# Nanobody design review: sporulation protein YabP

The target is sporulation protein YabP from Oscillospiraceae.

Target sequence: MNENNIQTKPHNVIIDNRRKMELTGVRDVSGFDEQTVSLITEMGGLVIKGTGLHITRLSLDTGDVTVEGNVNAMQYTTAGTPSKGIVSKLFR

Starting nanobody, numbered sequentially along the chain: QVQLVESGGGSVQPGGSLRLSCVVSGYTDSVLYTGWFRQVPGKGLEWVSGIYRSSGSTYYADSVKGRFTISQDNAKNTVYLQMNSLKPEDTAMYYCAALGRDLESQRYYDYWGKGTQVTVSS

The two are predicted to dock like this:
Amino acid sequence: MNENNIQTKPHNVIIDNRRKMELTGVRDVSGFDEQTVSLITEMGGLVIKGTGLHITRLSLDTGDVTVEGNVNAMQYTTAGTPSKGIVSKLFR
Amino acid sequence: QVQLVESGGGSVQPGGSLRLSCVVSGYTDSVLYTGWFRQVPGKGLEWVSGIYRSSGSTYYADSVKGRFTISQDNAKNTVYLQMNSLKPEDTAMYYCAALGRDLESQRYYDYWGKGTQVTVSS
């Protein structure tokens, strides 16, 4: 069932009235301003778009982040994830 | 390296005012966003206010909106929290914290001061 050795935290996102996002399983911040918050999460990169975005909780040791503001969009990215064939060739 | 030192805490009666200062030193140009947080013993940290260094945009928790004002003087590398109309529930250890970008690794880091005590009691 959970047979790999990777110690991962659950990644959850709770969005309250598009004004507050509570995130777990956050590994890093890769970009940050009032219109864009970019995160590296246990489930991939995540870009949050909006207005007046700001962080009201930041604990990278526990992987917890809270973003407040007006949330317009969120998008998980697979940028840099190669196709299955390319990755398989590199790990041969 | 970014270092943060808070000052300006003290004791006041309800309705009083205090001004907290957070002096930022080290690689201050790497700082993007500075916030004030507070903690009552035995409870978690509560975000109070934040300011973006470049744009000067400010944000406040609902519990302090209209009573507290965050500001900055970038020539002095200092962030302020003007606290008016203080209430007993504002009693806490106040910390400033900054989100900065390390230019070599391109990674973001959070930096924290040691805190300054604010006590509001009659």
């Amino acid at each position: 069932m959970n047979e790999n050795n990777i110690q991962t935290k659950p990644h959850n996102v709770i969005i309250d009235n598009r004004r507050k996002m509570e995130l777990t399983g956050v590994r890093d911040v890769s970009g940050f301003d009032e219109q864009t918050v970019s995160l590296i999460t246990e489930m991939g990169g995540l870009v949050i778009k909006g207005t007046g975005l700001h962080i009201t909780r930041l604990s990278l040791d526990t992987g917890d982040v809270t973003v407040e503001g007006n949330v317009n969009a969120m998008q998980y990215t697979t940028a840099g994830t190669p196709s299955k064939g390319i990755v398989s060739k590199l790990f041969r | 390296q970014v270092q943060l030192v808070e000052s300006g805490g003290g004791s006041v009666q309800p309705g009083g005012s205090l001004r907290l200062s957070c002096v930022v030193s080290g690689y201050t140009d790497s700082v993007l966003y500075t916030g004030w947080f507070r903690q009552v013993p035995g409870k978690g940290l509560e975000w109070v206010s934040g300011i973006y260094r470049s744009s000067g945009s400010t944000y406040y928790a609902d519990s302090v909106k209209g009573r507290f004002t965050i500001s900055q003087d970038n020539a002095k590398n200092t962030v302020y929290l003007q606290m008016n109309s203080l209430k007993p529930e504002d009693t806490a250890m106040y910390y400033c914290a900054a989100l900065g970008r390390d230019l070599e690794s391109q990674r973001y880091y959070d930096y924290w001061g040691k805190g300054t005590q604010v006590t509001v009691s009659s």

All structures and outcomes here are computed predictions, and none has been confirmed by experiment.

## Leu32Ala and Asp110Met

The binder's Leu32, in CDR1, has no steady target contact, while its Asp110, in CDR3, rests against target Leu58. The mutant ranks better and becomes the working design. Ala32 grazes target Phe32, Met110 keeps the Leu58 contact, and binder Tyr108 now also reaches Phe32. Methionine probably suits a leucine neighbour better than a carboxylate does, though neither edit is tested alone.

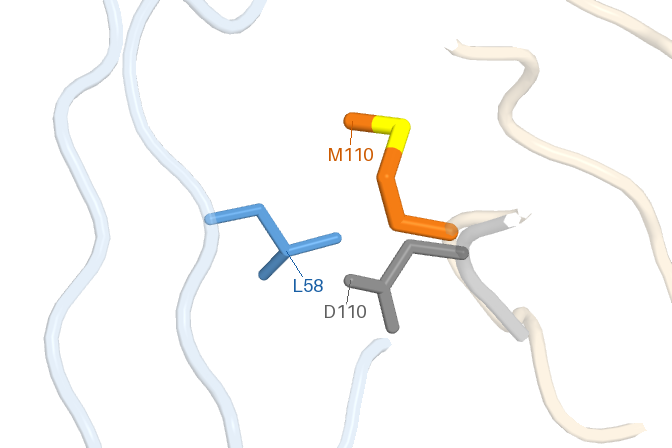
Asp110Met beside target Leu58, with the old side chain in gray, the new one in orange and the target in blue. These views use one predicted model apiece and draw its polar contacts as dashes; some don't hold up in repeat predictions, and the text doesn't count them.

## Arg107Tyr and Tyr108Leu

In CDR3, Arg107 forms a salt bridge with target Asp28. Tyr108 lies along the target strand from Val29 to Phe32, sharing a backbone hydrogen bond with Val29. Replacing both is predicted to diminish binding greatly. The mutant cannot be placed reliably on the target, which could reflect the lost charge pair, the lost ring at 108, or both.

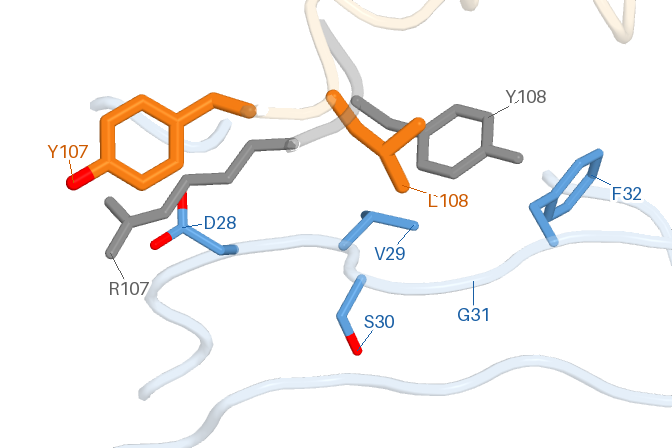
Arg107Tyr and Tyr108Leu, overlaid on the earlier pose, with target Asp28 through Phe32.

## Tyr52Phe and Leu99Gly

Tyr52, in CDR2, touches target Phe32, Asp33 and Glu34 and hydrogen-bonds to the Leu53 backbone. Leu99, in CDR3, also meets target Phe32. This mutant is far inferior by the score. Phe52 trades the hydrogen bond for contact with target His54, and Gly99 hardly reaches Phe32. The binder shifts, and its Tyr108 loses the backbone bond to target Val29. Glycine may leave a cavity, but this pair alone cannot establish the cause.

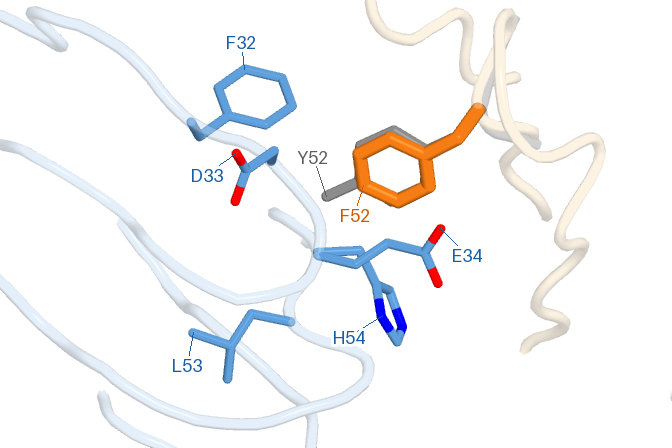
Tyr52Phe among target Phe32, Asp33, Glu34, Leu53 and His54.

## Tyr108Val

Binder Tyr108, which covers target Val29 through Phe32, becomes a small, branched residue. The mutant ranks worse. Val108 retains Val29 and Phe32 but loses Ser30, Gly31 and the backbone bond. Binder Leu99 gains target Ile55, while binder Arg107 sits less snugly against target Asp28. A flat ring probably covers the strand at Gly31 in a way valine cannot.

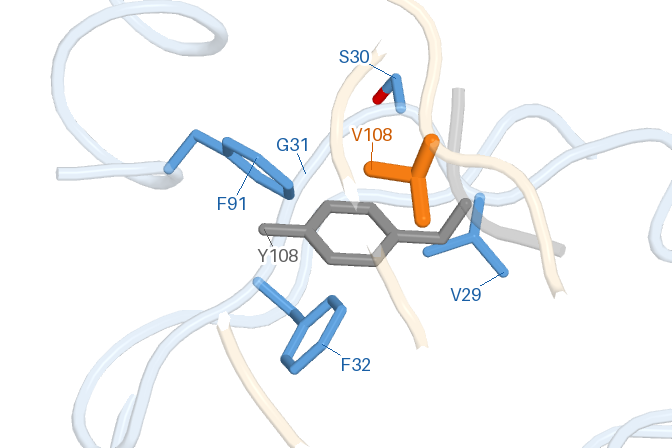
Tyr108Val with target Val29 through Phe32, and Phe91.

## Tyr108Asp

Aspartate now replaces the same binder ring along target Val29 through Phe32. The edit is expected to reduce affinity sharply, and no dependable binding arrangement emerges. A short, charged side chain likely covers little of the strand and is costly to bury.

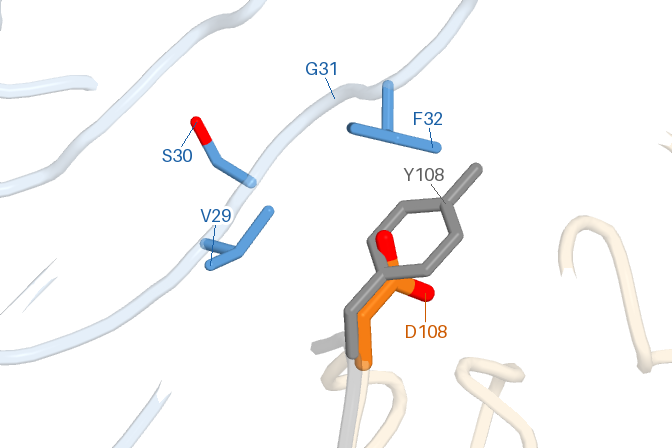
Tyr108Asp, overlaid on the earlier pose, with target Val29 through Phe32.

## Tyr52Phe

This edit removes only the hydroxyl that links binder Tyr52 to the backbone of target Leu53. The mutant is superior by the score and is carried forward. Phe52 keeps target Phe32, Asp33 and Glu34 and adds His54, while binder Tyr59 settles against Glu34. The ring appears to matter more than the hydrogen bond. This also points to Leu99Gly as the liability in the earlier pair.

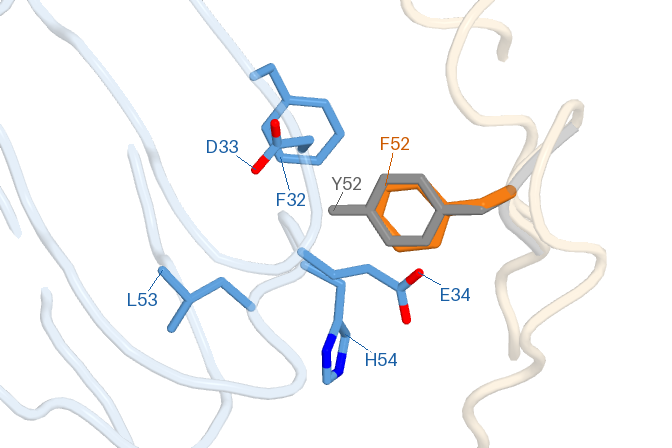
Tyr52Phe beside target Phe32, Asp33, Glu34, Leu53 and His54.

## Leu99Ile

Binder Leu99, in contact with target Phe32, changes to its beta-branched isomer. The mutant is expected to be a weaker binder, so leucine stays. Ile99 touches target Ile55 and Leu58 as well as Phe32, so the contacts do not explain the decline.

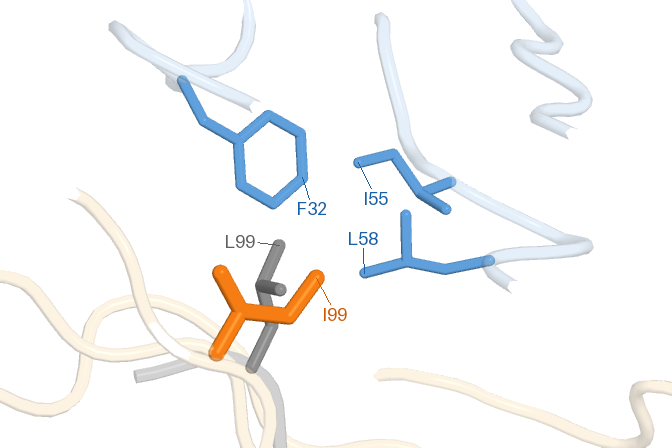
Leu99Ile with target Phe32, Ile55 and Leu58.

## Tyr33Leu and Ser57Tyr

Tyr33, in CDR1, sits against target Phe32 and His54 and hydrogen-bonds to the Ile55 backbone. Ser57, in CDR2, hydrogen-bonds to target Glu34. The double mutant ranks far worse, and its position on the target is uncertain. Leucine's side chain cannot make the bond to Ile55, and tyrosine may crowd Glu34. Either could be responsible.

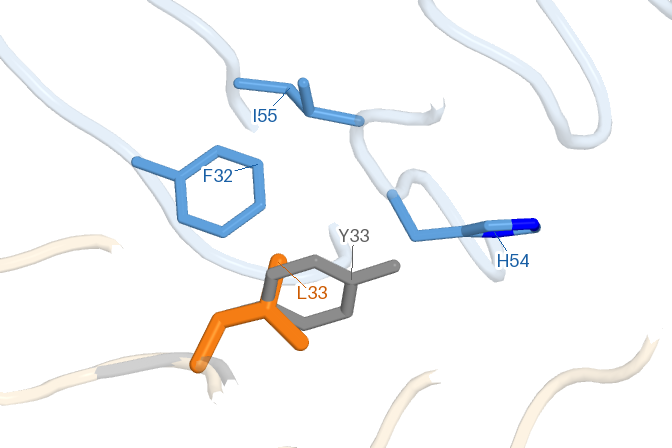
Tyr33Leu, overlaid on the earlier pose, with target Phe32, His54 and Ile55.

## Phe52Trp and Leu99Pro

Binder Phe52 contacts target Phe32 through Glu34 and His54, and binder Leu99 shares Phe32. Together these edits are predicted to diminish binding substantially. Trp52 adds contact with target Leu53, including a bond to its backbone, and Pro99 still meets Phe32. However, the binder moves: its Arg107 loses the salt bridge to target Asp28, and its Tyr59 no longer leans on target Glu34. The larger ring or proline's constrained backbone could drive this displacement.

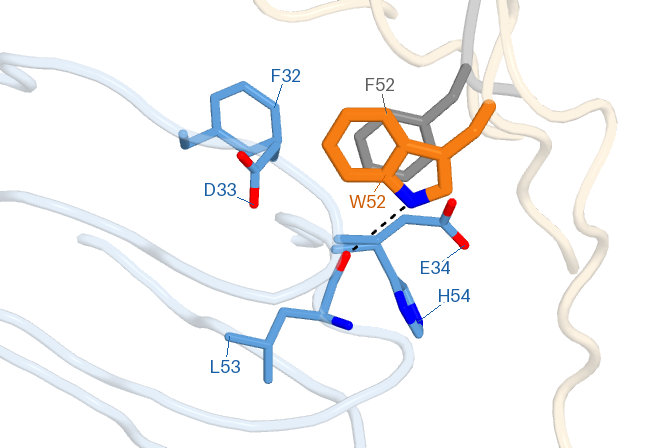
Phe52Trp among target Phe32, Asp33, Glu34, Leu53 and His54.

## Tyr59Lys

Tyr59, in CDR2, hydrogen-bonds to target Glu34 and lies against Glu34, Gly52 and His54. With lysine here, the mutant is far inferior by the score and yields no trustworthy pose. Although lysine could in principle pair with glutamate, a flexible chain apparently cannot stand in for the ring.

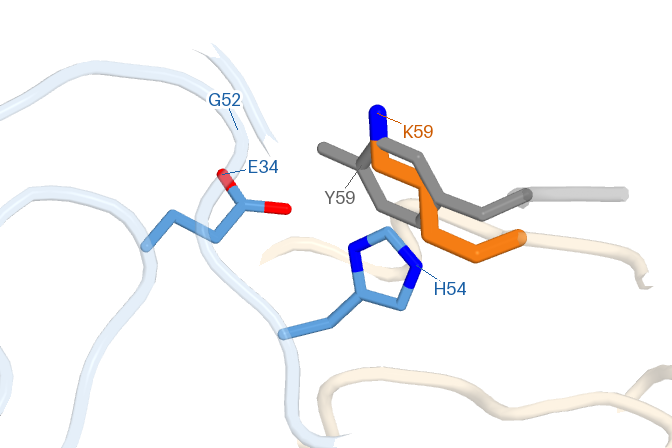
Tyr59Lys with target Glu34, Gly52 and His54.

## Tyr33Glu

Binder Tyr33 touches target Phe32 and His54 and bonds to the Ile55 backbone. Glutamate is expected to enhance affinity and joins the working design. Glu33 gives up His54 but keeps Phe32 and a bond to the Ile55 backbone. Binder Ala32 closes onto target Phe32, and binder Leu99 gains target Ile55 and Leu58, although binder Phe52 loses target Asp33. A slimmer side chain that can still hydrogen-bond may let its neighbours fit more closely.

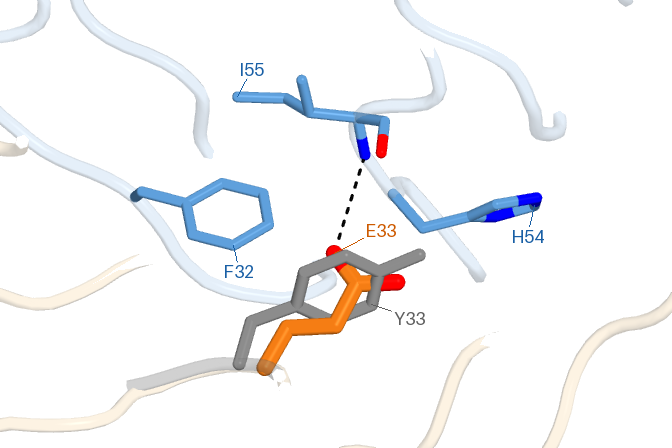
Tyr33Glu with target Phe32, His54 and Ile55.

## Tyr59Asn

Asparagine replaces the binder tyrosine that spans target Glu34, Gly52 and His54. The result ranks far worse. Asn59 holds only His54. Binder Glu33 and Tyr108 lose their bonds to the target backbone, and Tyr108 leaves target Ser30, though binder Phe52 regains target Asp33. Asparagine seems too short to bridge the site, with effects that spread across the interface.

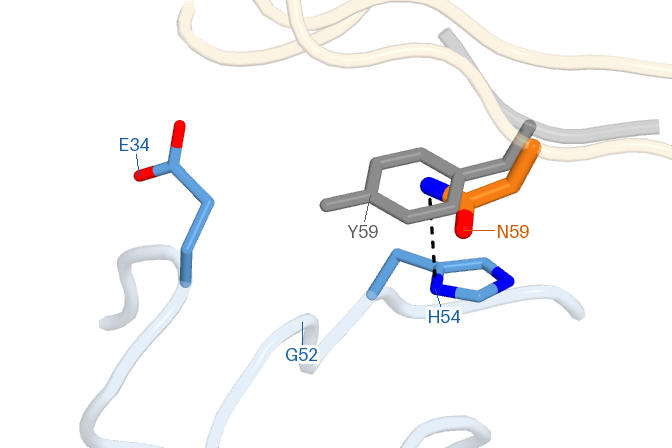
Tyr59Asn with target Glu34, Gly52 and His54.

## Ser57Arg and Tyr59Thr

Binder Ser57 and Tyr59 both hydrogen-bond to target Glu34, and the tyrosine also contacts Gly52 and His54. This mutant is expected to be a much weaker binder, and its placement is unresolved. Given the other edits at 59, losing the tyrosine is probably enough to explain this. The effect of Arg57 remains unknown.

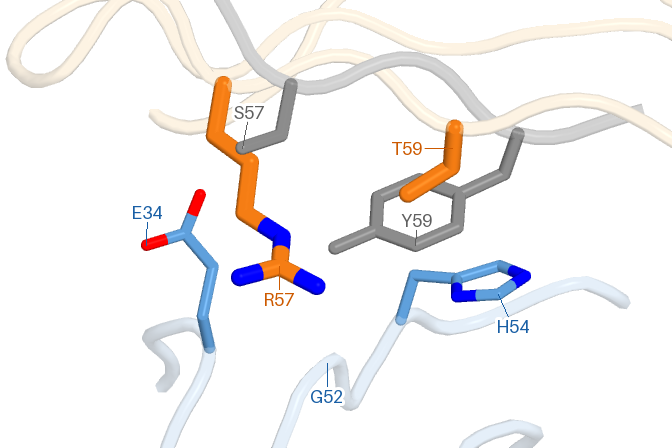
Ser57Arg and Tyr59Thr with target Glu34, Gly52 and His54.

## Leu99Ile and Tyr108Phe

Binder Leu99 now touches target Phe32, Ile55 and Leu58, while binder Tyr108 runs along target Val29 through Phe32. The pair is predicted to boost binding, and both edits are kept. Each new residue preserves its predecessor's contacts, including the backbone bond to Val29, and binder Phe52 recovers target Asp33. The hydroxyl at 108 thus looks dispensable. Since Leu99Ile alone ranks worse in an earlier background, either Phe108 supplies the gain or isoleucine fits better in its new surroundings.

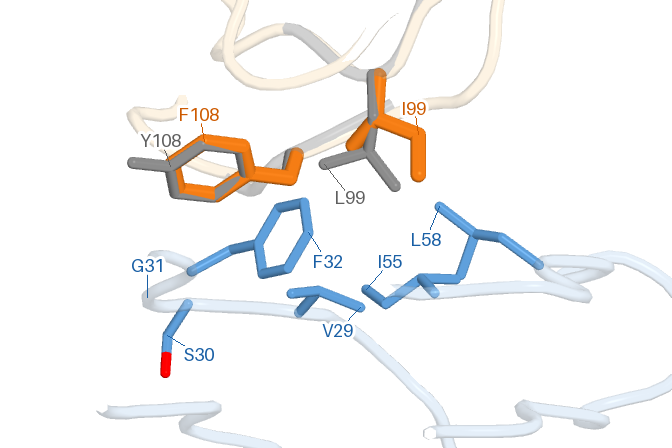
Leu99Ile and Tyr108Phe with target Val29 through Phe32, Ile55 and Leu58.

## Phe108Val

Binder Phe108 covers target Val29 through Phe32 and pairs with the Val29 backbone. The valine mutant ranks far worse. Val108 touches only Val29, without the backbone bond. Binder Arg107 leaves target Ser30 and bonds to the target's Arg27 backbone, while binder Tyr59 and Tyr109 lose packing with target Glu34 and Leu60, respectively. Again, an aromatic ring seems to hold CDR3 along the strand.

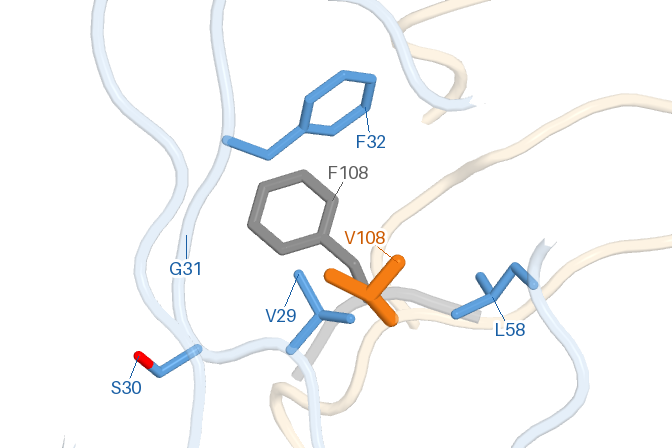
Phe108Val with target Val29 through Phe32, and Leu58.

## Tyr59Lys alongside Glu33, Ile99 and Phe108

Binder Tyr59 still contacts target Glu34, Gly52 and His54 when lysine is tried in this background. A large loss of affinity is predicted, and no reliable complex emerges. The intervening edits apparently do not relieve the dependence on tyrosine.

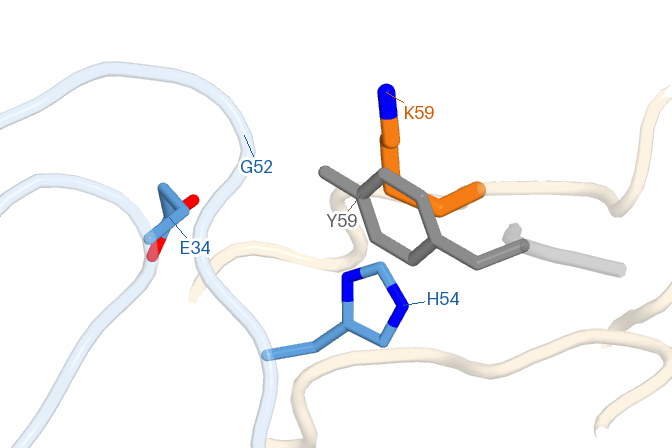
Tyr59Lys beside target Glu34, Gly52 and His54.

## Leu32Ala, Tyr33Glu, Tyr52Phe, Leu99Ile, Tyr108Phe and Asp110Met combined

The best design carries these six edits. It ranks far better than the starting nanobody, and its interface is predicted with confidence.

Final sequence: QVQLVESGGGSVQPGGSLRLSCVVSGYTDSVAETGWFRQVPGKGLEWVSGIFRSSGSTYYADSVKGRFTISQDNAKNTVYLQMNSLKPEDTAMYYCAAIGRDLESQRFYMYWGKGTQVTVSS

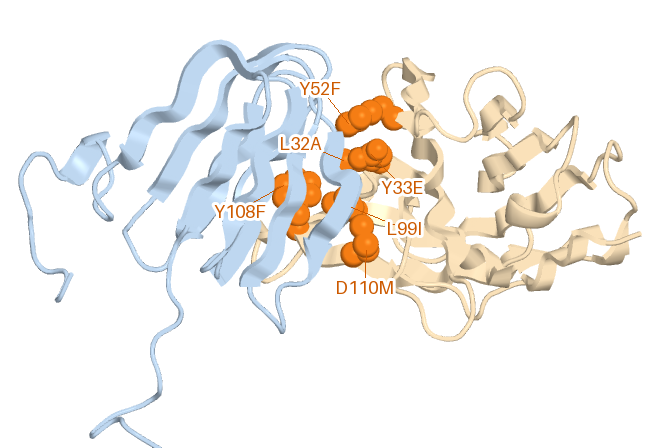
The final complex, with the target in pale blue, the binder in pale orange and the side chains that differ from the start as orange spheres.

The predictions favor three aromatic binder residues against YabP: tyrosine at 59 spanning target Glu34, Gly52 and His54, phenylalanine at 52 over target Phe32 through Glu34, and phenylalanine or tyrosine at 108 along target Val29 through Phe32. They also favor glutamate at binder position 33, bonded to the target's Ile55 backbone.

Leucine or isoleucine at binder position 99, depending on context, covers target Phe32, Ile55 and Leu58. Binder Ala32 and Met110 border this hydrophobic patch and are supported only as a pair. The best design also retains binder Arg107 opposite target Asp28, binder Ser55 and Ser57 at target Glu34, and framework Phe37 and Trp47 against target Thr56, although no mutant isolates their contributions.

The predictions disfavor replacing binder Tyr59, even with a charge complementary to target Glu34, and removing the ring at 108. Glycine at 99 is probably also worth avoiding, as is the combination of Trp52 and Pro99.